# Fitting a minibinder to Golgin subfamily A member 7

This site on human Golgin subfamily A member 7 presents two kinds of chemistry. Its helices expose leucines, isoleucines and aromatic rings among scattered glutamates, while its loops offer arginines, hydroxyl groups and bare backbone. Covering nonpolar surface is generally favorable, but a polar group stripped of water needs a new partner. A 68-residue minibinder with three helices has to balance these demands.

Target sequence: MRPQQAPVSGKVFIQRDYSSGTRCQFQTKFPAELENRIDRQQFEETVRTLNNLYAEAEKLGGQSYLEGCLACLTAYTIFLCMETHYEKVLKKVSKYIQEQNEKIYAPQGLLLTDPIERGLRVIEITIYEDRGMSSGR

Starting binder: PPPFNSPEGRRKATFLLVHGFHHLQIYYPDEVDEEIFDMFLEIARQVSEDVEESIREMYYVFLYRRAQ

In silico complex, binder last:
Amino acid sequence: MRPQQAPVSGKVFIQRDYSSGTRCQFQTKFPAELENRIDRQQFEETVRTLNNLYAEAEKLGGQSYLEGCLACLTAYTIFLCMETHYEKVLKKVSKYIQEQNEKIYAPQGLLLTDPIERGLRVIEITIYEDRGMSSGR
Amino acid sequence: PPPFNSPEGRRKATFLLVHGFHHLQIYYPDEVDEEIFDMFLEIARQVSEDVEESIREMYYVFLYRRAQ
């Protein structure tokens, strides 16, 4: 199934939640645009799970933080980072996004874009035109 | 530069810049000034406009919260 080949009907952008600071957290408010595509509980679970995975990055000790800073400040050393705690979290998020798209979002004509592709600024959800397969509401 | 000319390198840099900047603000708030911010911004610009804007938004939130 390839819902991304249908014409795009619209996009929804889930904003960062800055209410408790700059931790990478996204708002869980269910967007009205998705009411006929996906269950509110499924959407909230997606965002809560992403928020929990990003919160794992805060389990870093001083060494992991310093390693991340050094990698960012010296472009040469970023290739020397084999597998850091940050990279493990990034991989977990990527895998979760893939699973959510295959099992929940794609069947409903939606595509969940990994926030890493949007600079961790927003969660982009692309809405494709309903072709009579994934919508019955 | 080479770390930013591949999708994987850009994704790693995105994650490191955003979470690294956040952790710096949390664990070393007195060390976060315009000089450090400018350094993060300069690197973020090499990755993408989205990452640059993320770093900028986070710095403004940091400044606002410290002024309270």
């Amino acid at each position: 199934m390839r819902p991304q080949q249908a014409p795009v009907s619209g996009k929804v952008f889930i904003q960062r939640d800055y209410s408790s600071g700059t931790r990478c957290q996204f708002q869980t408010k269910f967007p009205a645009e998705l009411e006929n595509r996906i269950d509110r509980q499924q959407f909230e679970e997606t965002v809560r799970t992403l928020n929990n995975l990003y919160a794992e990055a805060e389990k870093l000790g001083g060494q992991s933080y310093l390693e991340g800073c050094l990698a960012c400040l010296t472009a040469y050393t970023i290739f020397l980072c084999m597998e850091t705690h940050y990279e493990k979290v990034l991989k977990k998020v990527s895998k979760y996004i893939q699973e959510q798209n295959e099992k929940i979002y794609a069947p409903q004509g939606l595509l969940l874009t990994d926030p890493i592709e949007r600079g961790l600024r927003v969660i982009e959800i692309t809405i494709y035109e309903d072709r009579g397969m994934s919508s019955g509401r | 530069p080479p770390p930013f000319n591949s999708p994987e390198g850009r994704r790693k840099a995105t994650f490191l810049l955003v979470h690294g900047f956040h952790h710096l603000q949390i664990y070393y708030p007195d060390e976060v000034d315009e000089e450090i911010f400018d350094m993060f911004l300069e690197i973020a610009r090499q990755v993408s406009e989205d990452v640059e804007e993320s770093i900028r938004e986070m710095y403004y939130v940091f400044l606002y919260r410290r002024a309270q």

All structures and outcomes here are computational predictions, and none has been tested by experiment. Target residues are always labelled as such, and all others belong to the binder. Each mutant is made from the best design so far, initially the starting binder, and compared with it.

## Pro3Phe, Lys12Leu, Thr14Met and Val61Ile

Pro3, in the opening loop, rests on target Ala75 and Phe79. In helix 1, Lys12 grazes target Glu87 and Leu90, and Thr14 meets target Ile116 and Gly119. Val61 in helix 3 lies against target Tyr18 and Thr22.

Adding these mutations is predicted to make binding weaker. The mutant has no reliable placement on the target, so contacts cannot explain the loss.

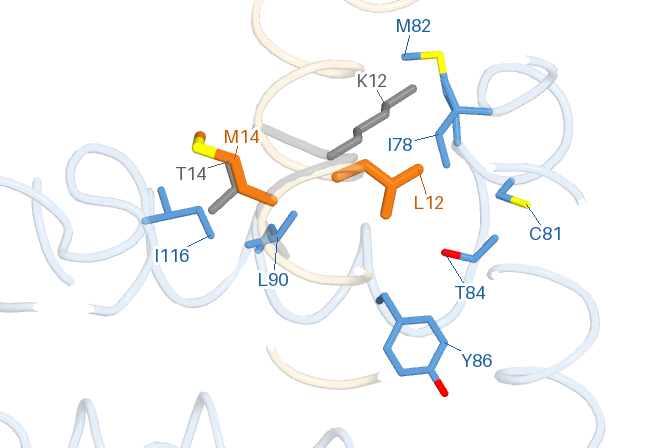
Lys12Leu and Thr14Met near target Met82, Tyr86, Leu90 and Ile116, with old side chains gray, new ones orange and target residues blue. The close-ups each come from a single predicted structure, whose polar contacts are dashed; the discussion ignores those that don't recur across predictions.

## Val18Met, Ser54Tyr, Val61Ile and Arg65Thr

Val18 in helix 1 touches target Leu120. Along helix 3, Ser54 and Arg65 hydrogen-bond to the backbone of target Gly119 and Ser19, respectively, and Val61 meets target Tyr18 and Thr22.

The computed verdict is a severely impaired binder. Its position is uncertain, but tyrosine may be too large, and threonine too short, to preserve the backbone hydrogen bonds.

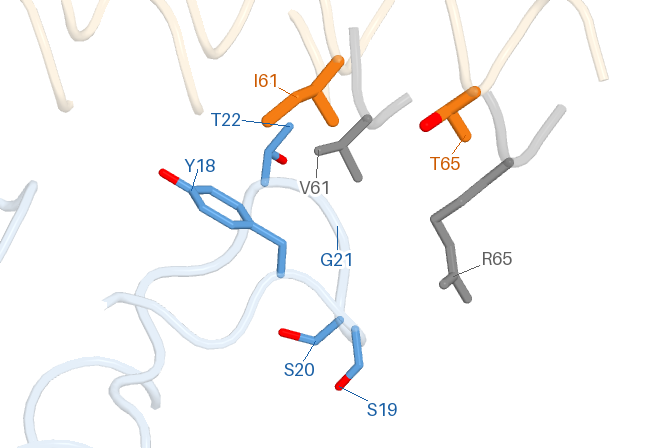
Val61Ile and Arg65Thr beside the target loop from Tyr18 to Thr22.

## Pro3Phe, Thr14Met and Gln25Arg

Pro3 contacts target Ala75 and Phe79, and Thr14 target Ile116 and Gly119. Gln25 in helix 1 hydrogen-bonds to target Thr22.

Compared with the best design so far, this mutant shows a large loss of predicted affinity. No dependable complex emerges. Pro3Phe and Thr14Met again accompany a loss, although neither is isolated.

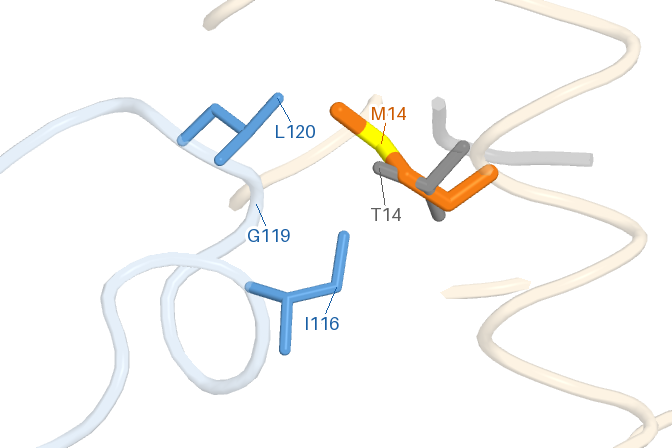
Thr14Met with target Ile116, Gly119 and Leu120.

## Pro3Phe, Ala13Gly and Asp50Glu

Pro3 sits on target Ala75 and Phe79, while Ala13 in helix 1 brushes target Ile78. Asp50 in helix 3 touches target Arg118 and forms a salt bridge with target Arg121.

With these mutations introduced, modelled affinity falls, and the binding geometry is unresolved. Pro3Phe recurs in these losses, perhaps because proline usefully stiffens the loop, but its companions could also be responsible.

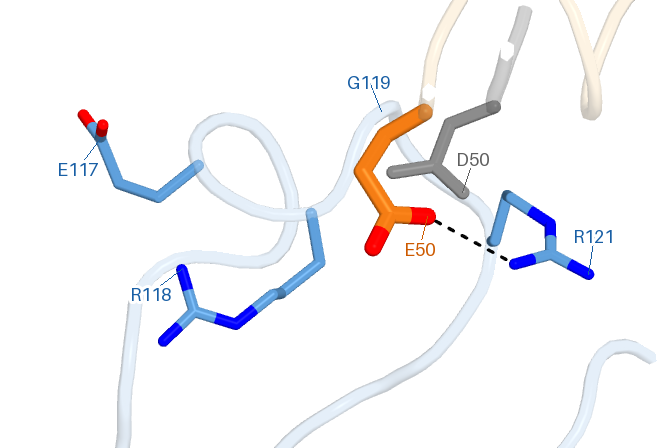
Asp50Glu with target Glu117, Arg118, Gly119 and Arg121.

## Leu16Phe, Tyr27Glu, Tyr28Arg and Ser54Asn

Leu16 in helix 1 nestles against target Cys72, Ile78 and Tyr86. Tyr27, ending that helix, skims target Glu58, and Tyr28 in the following loop has no steady partner. Ser54 hydrogen-bonds to the backbone of target Gly119.

This mutant's affinity is estimated to be far higher than that of the best design so far, and all four mutations are carried forward.

Phe16 contacts target Leu66, Cys69, Ile78 and Met82. Glu27 makes no lasting contact, but Arg28 forms a salt bridge with target Glu67. Asn54 hydrogen-bonds to target Arg16 and the backbone of target Gly119 and Leu120, its amide being both donor and acceptor. Charge pairing, packing and hydrogen bonding are all plausible contributors that this mutant cannot separate.

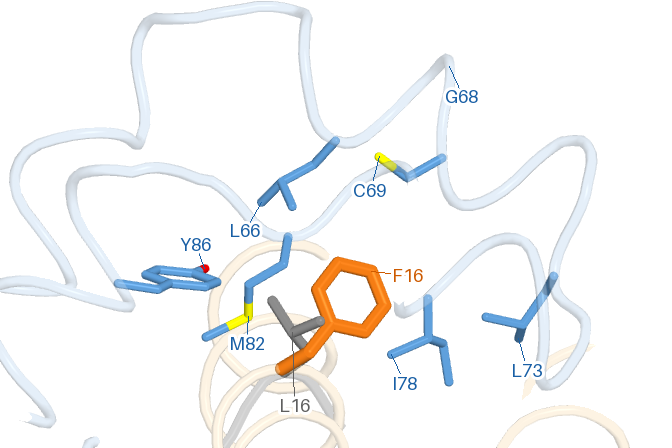
Leu16Phe among target Leu66, Cys69, Ile78, Met82 and Tyr86.

## Phe15Leu, Gly20Leu and Glu42Asp

Phe15 in helix 1 lies among target Tyr54, Ala57, Tyr86, Val89, Leu90 and Ile116. Gly20, in the same helix, scarcely reaches target Leu66 and Tyr86. Glu42 in helix 2 has no consistent target contact.

These mutations are expected to make binding tighter, and all three are kept.

Leu15 retains the ring's partners except target Ile116, Leu20 reaches target Cys69, and Asp42 grazes target Tyr76. Gly20Leu is an attractive explanation, since leucine adds nonpolar surface and favors a helix more than glycine does.

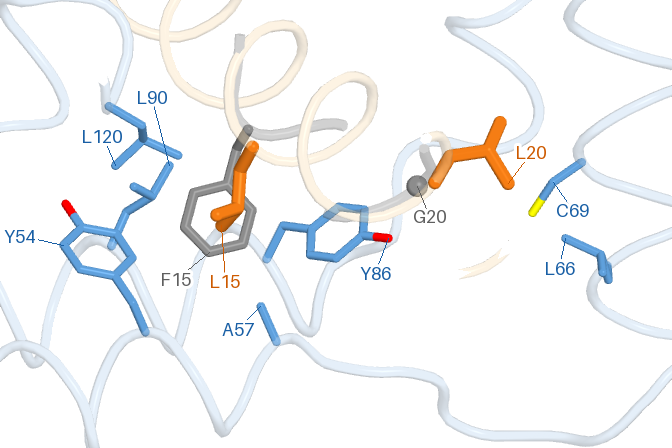
Phe15Leu and Gly20Leu with target Tyr54, Ala57, Cys69, Tyr86 and Leu90.

## Phe16Ile, Asp50His, Asn54Tyr and Met58Gln

Phe16 now touches target Cys69, Ile78, Cys81, Met82 and Tyr86. Asp50 pairs with target Arg118 and Arg121, and Asn54 bonds to target Arg16, Gly119 and Leu120. Met58 in helix 3 leans on target Arg16 and Thr22.

The predicted verdict is a greatly impaired binder, with no trustworthy pose. Losing the acid and crowding the target backbone are possible causes. Both mutants with tyrosine at binder position 54 fare very poorly.

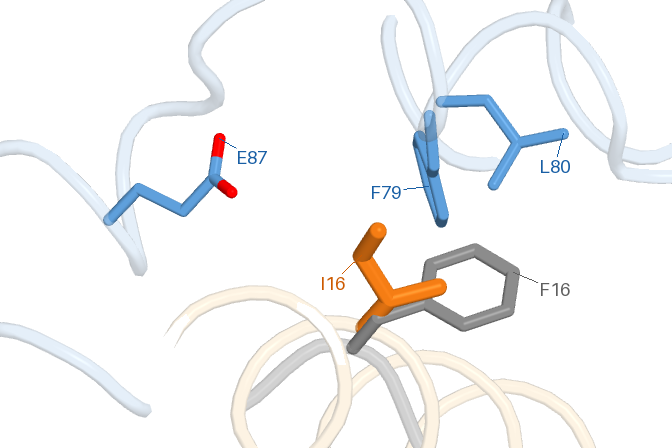
Phe16Ile near target Phe79, Leu80 and Glu87, with the old binder superimposed on the new pose.

## Leu15Phe, Phe16Leu, Asp42Glu and Asn54Ser

These mutations restore starting residues. Leu15 and Phe16 occupy the nonpolar surface around target Tyr86, Asp42 brushes target Tyr76, and Asn54 bonds to target Arg16, Gly119 and Leu120.

Compared with the best design so far, the mutant shows essentially no change in predicted affinity and is not adopted.

Phe15 regains target Ile116, Leu16 trades target Cys69 for target Phe79, and Ser54 keeps a backbone bond to target Gly119. Only Gly20Leu, Tyr27Glu and Tyr28Arg distinguish this mutant from the start, so together they appear sufficient for the earlier gains. The extra hydrogen bonds of Asn54 may matter less than they seem to.

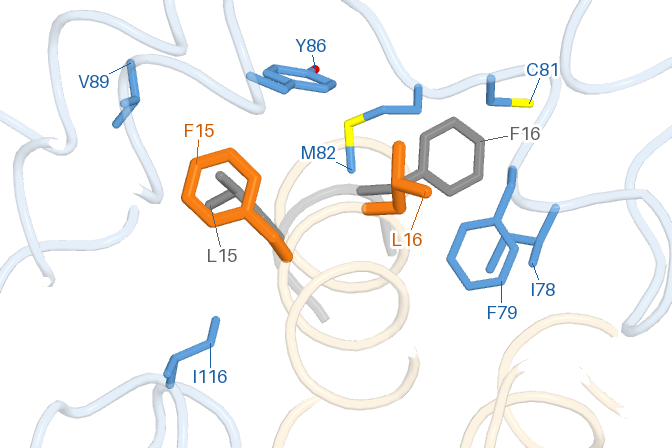
Leu15Phe and Phe16Leu with target Ile78, Phe79, Met82, Tyr86 and Ile116.

## Ala13Gly, His23Ala, Gln25Ala and Val51Leu

In helix 1, Ala13 skims target Ile78 and Met82, His23 rests on target Glu58, and Gln25 hydrogen-bonds to target Thr22. Val51 in helix 3 just reaches target Gly119.

With these mutations introduced, computed affinity rises slightly, and all four are carried forward.

The new residues make only glancing contacts, although Val18 gains target Cys24 and Val61 gains target Gly21. The contacts do not clearly explain the improvement, but the Gln25 hydrogen bond appears dispensable.

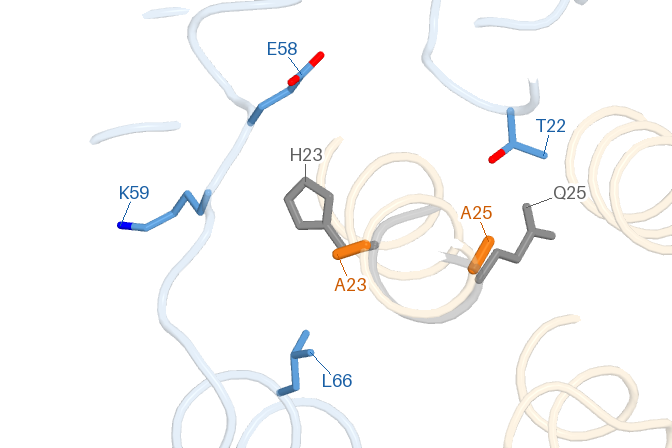
His23Ala and Gln25Ala with target Thr22, Glu58, Lys59 and Leu66.

## Lys12Leu, Met39Arg, Asp50Glu and Val61Thr

Lys12 now touches target Met82 and forms a salt bridge with target Glu87. Met39 in helix 2 meets target Thr74, Asp50 pairs with target Arg121, and Val61 covers target Tyr18, Gly21 and Thr22.

Affinity is estimated to be close to that of the best design so far, which stays unchanged.

Leu12 exchanges the salt bridge for packing against target Tyr86, Glu87 and Leu90. Arg39 touches target Leu73, Glu50 preserves the charge pair, and Thr61 retains target Tyr18 and Thr22. The changes may be individually mild or may offset one another.

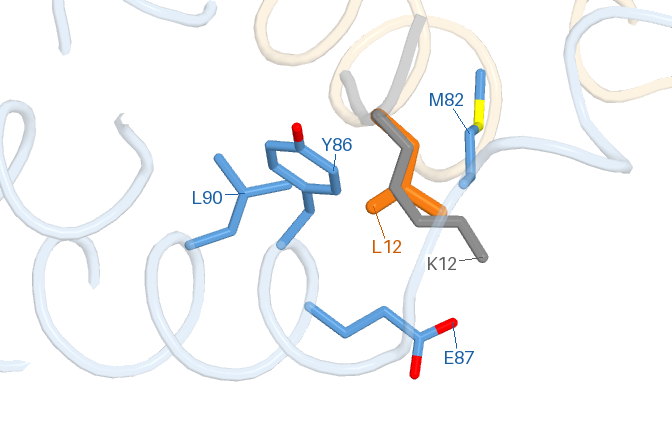
Lys12Leu with target Met82, Tyr86, Glu87 and Leu90.

## Gly9Ile, Arg11Leu, Ala23Leu and Met58Asp

In helix 1, Gly9 grazes target Met82 and Ala23 target Leu66, while Arg11 lies on target Ile116 and pairs with target Glu117. Met58 contacts target Arg16 and Thr22.

Adding these mutations is predicted to make binding far weaker, and the binder cannot be placed with confidence. Leu11 cannot form the salt bridge and Asp58 lacks methionine's nonpolar reach, either of which might contribute.

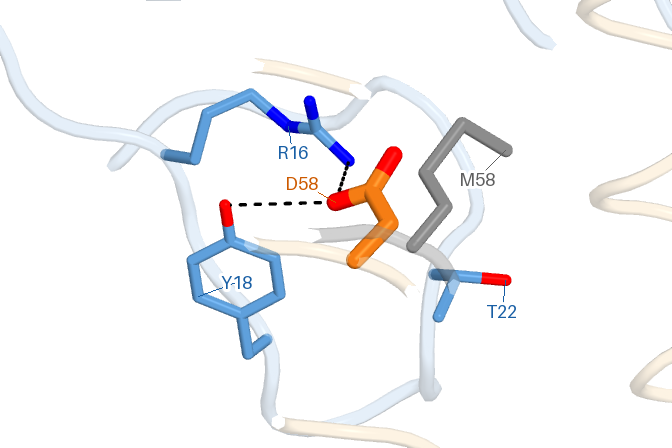
Met58Asp with target Arg16, Tyr18 and Thr22.

## Phe16Ile, Val18Tyr and Glu27Tyr

Phe16 sits among target Cys69, Ile78, Cys81, Met82 and Tyr86. Val18 touches target Cys24 and Leu120, and Glu27 now meets target Leu66.

The modelled verdict is an impaired binder.

Ile16 loses target Cys69 and gains target Phe79. Binder Tyr18 adds a hydrogen bond to the backbone of target Cys24, and Tyr27 adds contact with target Gln63. Elsewhere, Leu24 loses target Leu66 and Pro3 loses target Met82. The new side chains may disturb the surrounding fit, so added contacts need not mean improvement.

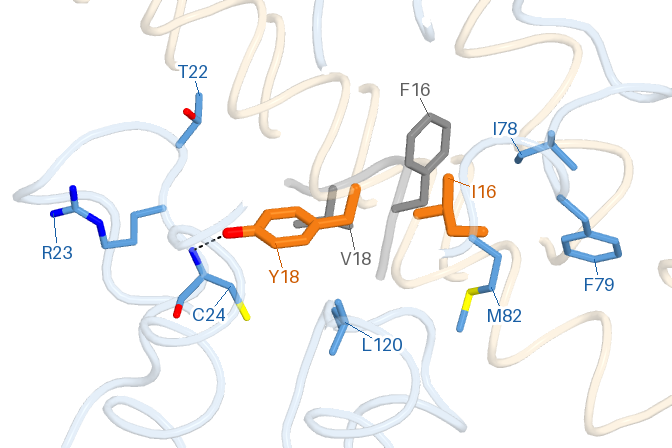
Phe16Ile and Val18Tyr with target Cys24, Ile78, Phe79, Met82 and Leu120.

## Phe16Leu, His22Phe, Asp50Glu and Glu57Gln

Phe16 occupies the patch around target Ile78. His22 in helix 1 hydrogen-bonds to target Thr22 and the backbone of target Arg23. Asp50 and Glu57 in helix 3 both pair with target Arg121, and Glu57 also bonds to target Tyr18.

Relative to the best design so far, this mutant shows a large loss of computed affinity, without a well-defined complex. Leu16 and Glu50 are tolerated in other mutants, so suspicion falls on His22Phe, which removes hydrogen-bonding groups, and Glu57Gln, which removes a charge.

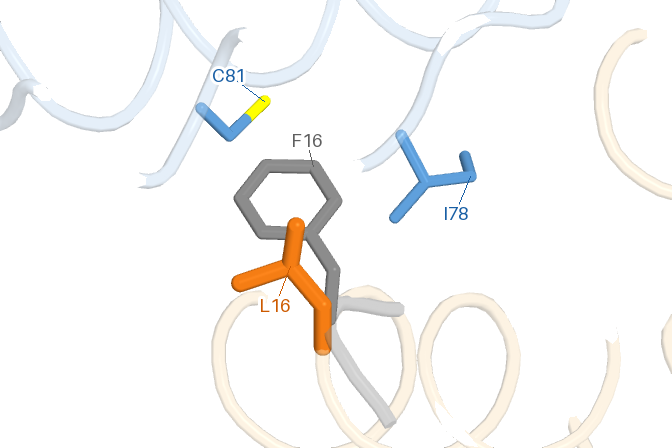
Phe16Leu near target Ile78 and Cys81, with the old binder overlaid on the new pose.

## Leu24Lys, Arg28Glu, Asp50Tyr and Phe62Ser

Leu24 in helix 1 covers target Leu66 and Leu70. Arg28 hydrogen-bonds to target Gln63 and pairs with target Glu67, while Asp50 pairs with target Arg121. Phe62 in helix 3 brushes target Thr22.

With these mutations introduced, predicted affinity falls sharply.

The binder shifts, leaving Lys24 and Glu28 without steady partners. Tyr50 touches target Arg118 but forms no salt bridge, and Ser62 remains marginal. Likely causes include placing a charge against leucines, presenting an acid to target Glu67 and withdrawing one from target Arg121.

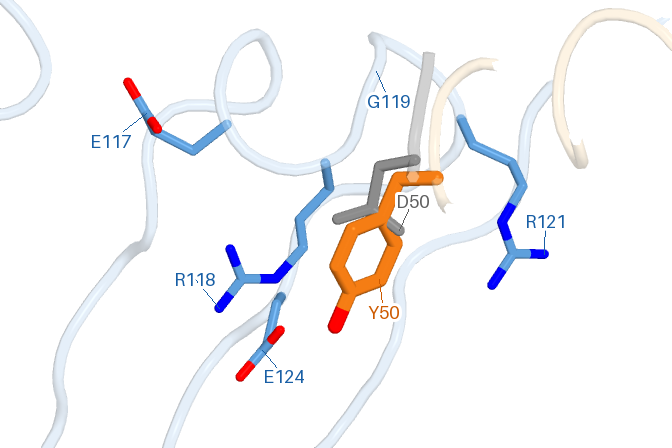
Asp50Tyr with target Glu117, Arg118, Arg121 and Glu124.

## Arg11Val, Gly13Met, Leu15Val and Asn54Asp

Arg11 pairs with target Glu117, and Gly13 skims target Met82. Leu15 contacts target Tyr54, Ala57, Tyr86, Val89 and Leu90. Asn54 bonds to target Arg16 and the backbone of target Gly119 and Leu120.

Affinity is estimated to be far lower than that of the best design so far. Without a credible pose the reasons are conjectural: Val11 forfeits a salt bridge, Val15 may underfill its site, and aspartate, unlike serine or asparagine, cannot donate a side-chain hydrogen bond.

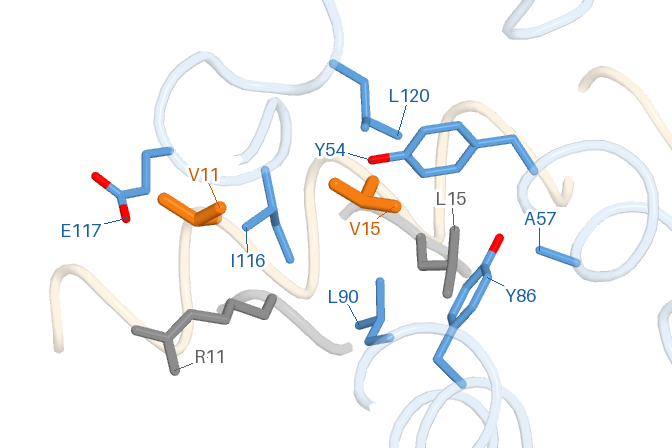
Leu15Val and Arg11Val with target Tyr54, Tyr86, Leu90, Ile116 and Glu117.

## What the target wants from a binder

The best design overall comes from the mutant that adds Ala13Gly, His23Ala, Gln25Ala and Val51Leu. It also carries Phe15Leu, Leu16Phe, Gly20Leu, Tyr27Glu, Tyr28Arg, Glu42Asp and Ser54Asn. It is predicted to bind far better than the start, through a confidently modelled interface.

Final binder: PPPFNSPEGRRKGTLFLVHLFHALAIERPDEVDEEIFDMFLDIARQVSEDLEENIREMYYVFLYRRAQ

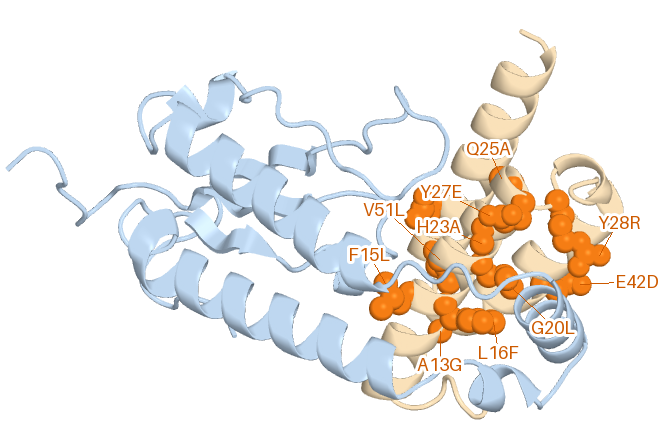
The final complex, with the target pale blue, the binder pale orange and side chains that differ from the start as orange spheres.

Against the target's helices, the predictions favor a nonpolar face on helix 1: leucine or phenylalanine at binder positions 15 and 16, and leucine at 20 and 24. They favor complementary charges around it, with Arg11 facing target Glu117, Arg28 facing target Glu67, and Glu57 plus either acid at position 50 facing target Arg121. At the target's loops, they favor compact hydrogen-bond donors, namely His22 and serine or asparagine at position 54, supported by packing from Met58.

Because the mutations come in groups, the warnings are inferences. The predictions disfavor combinations that remove or reverse those charges, put tyrosine or aspartate at binder position 54, make position 24 or 58 polar, shrink position 15 to valine, or place isoleucine at 16 or phenylalanine at 3 or 22.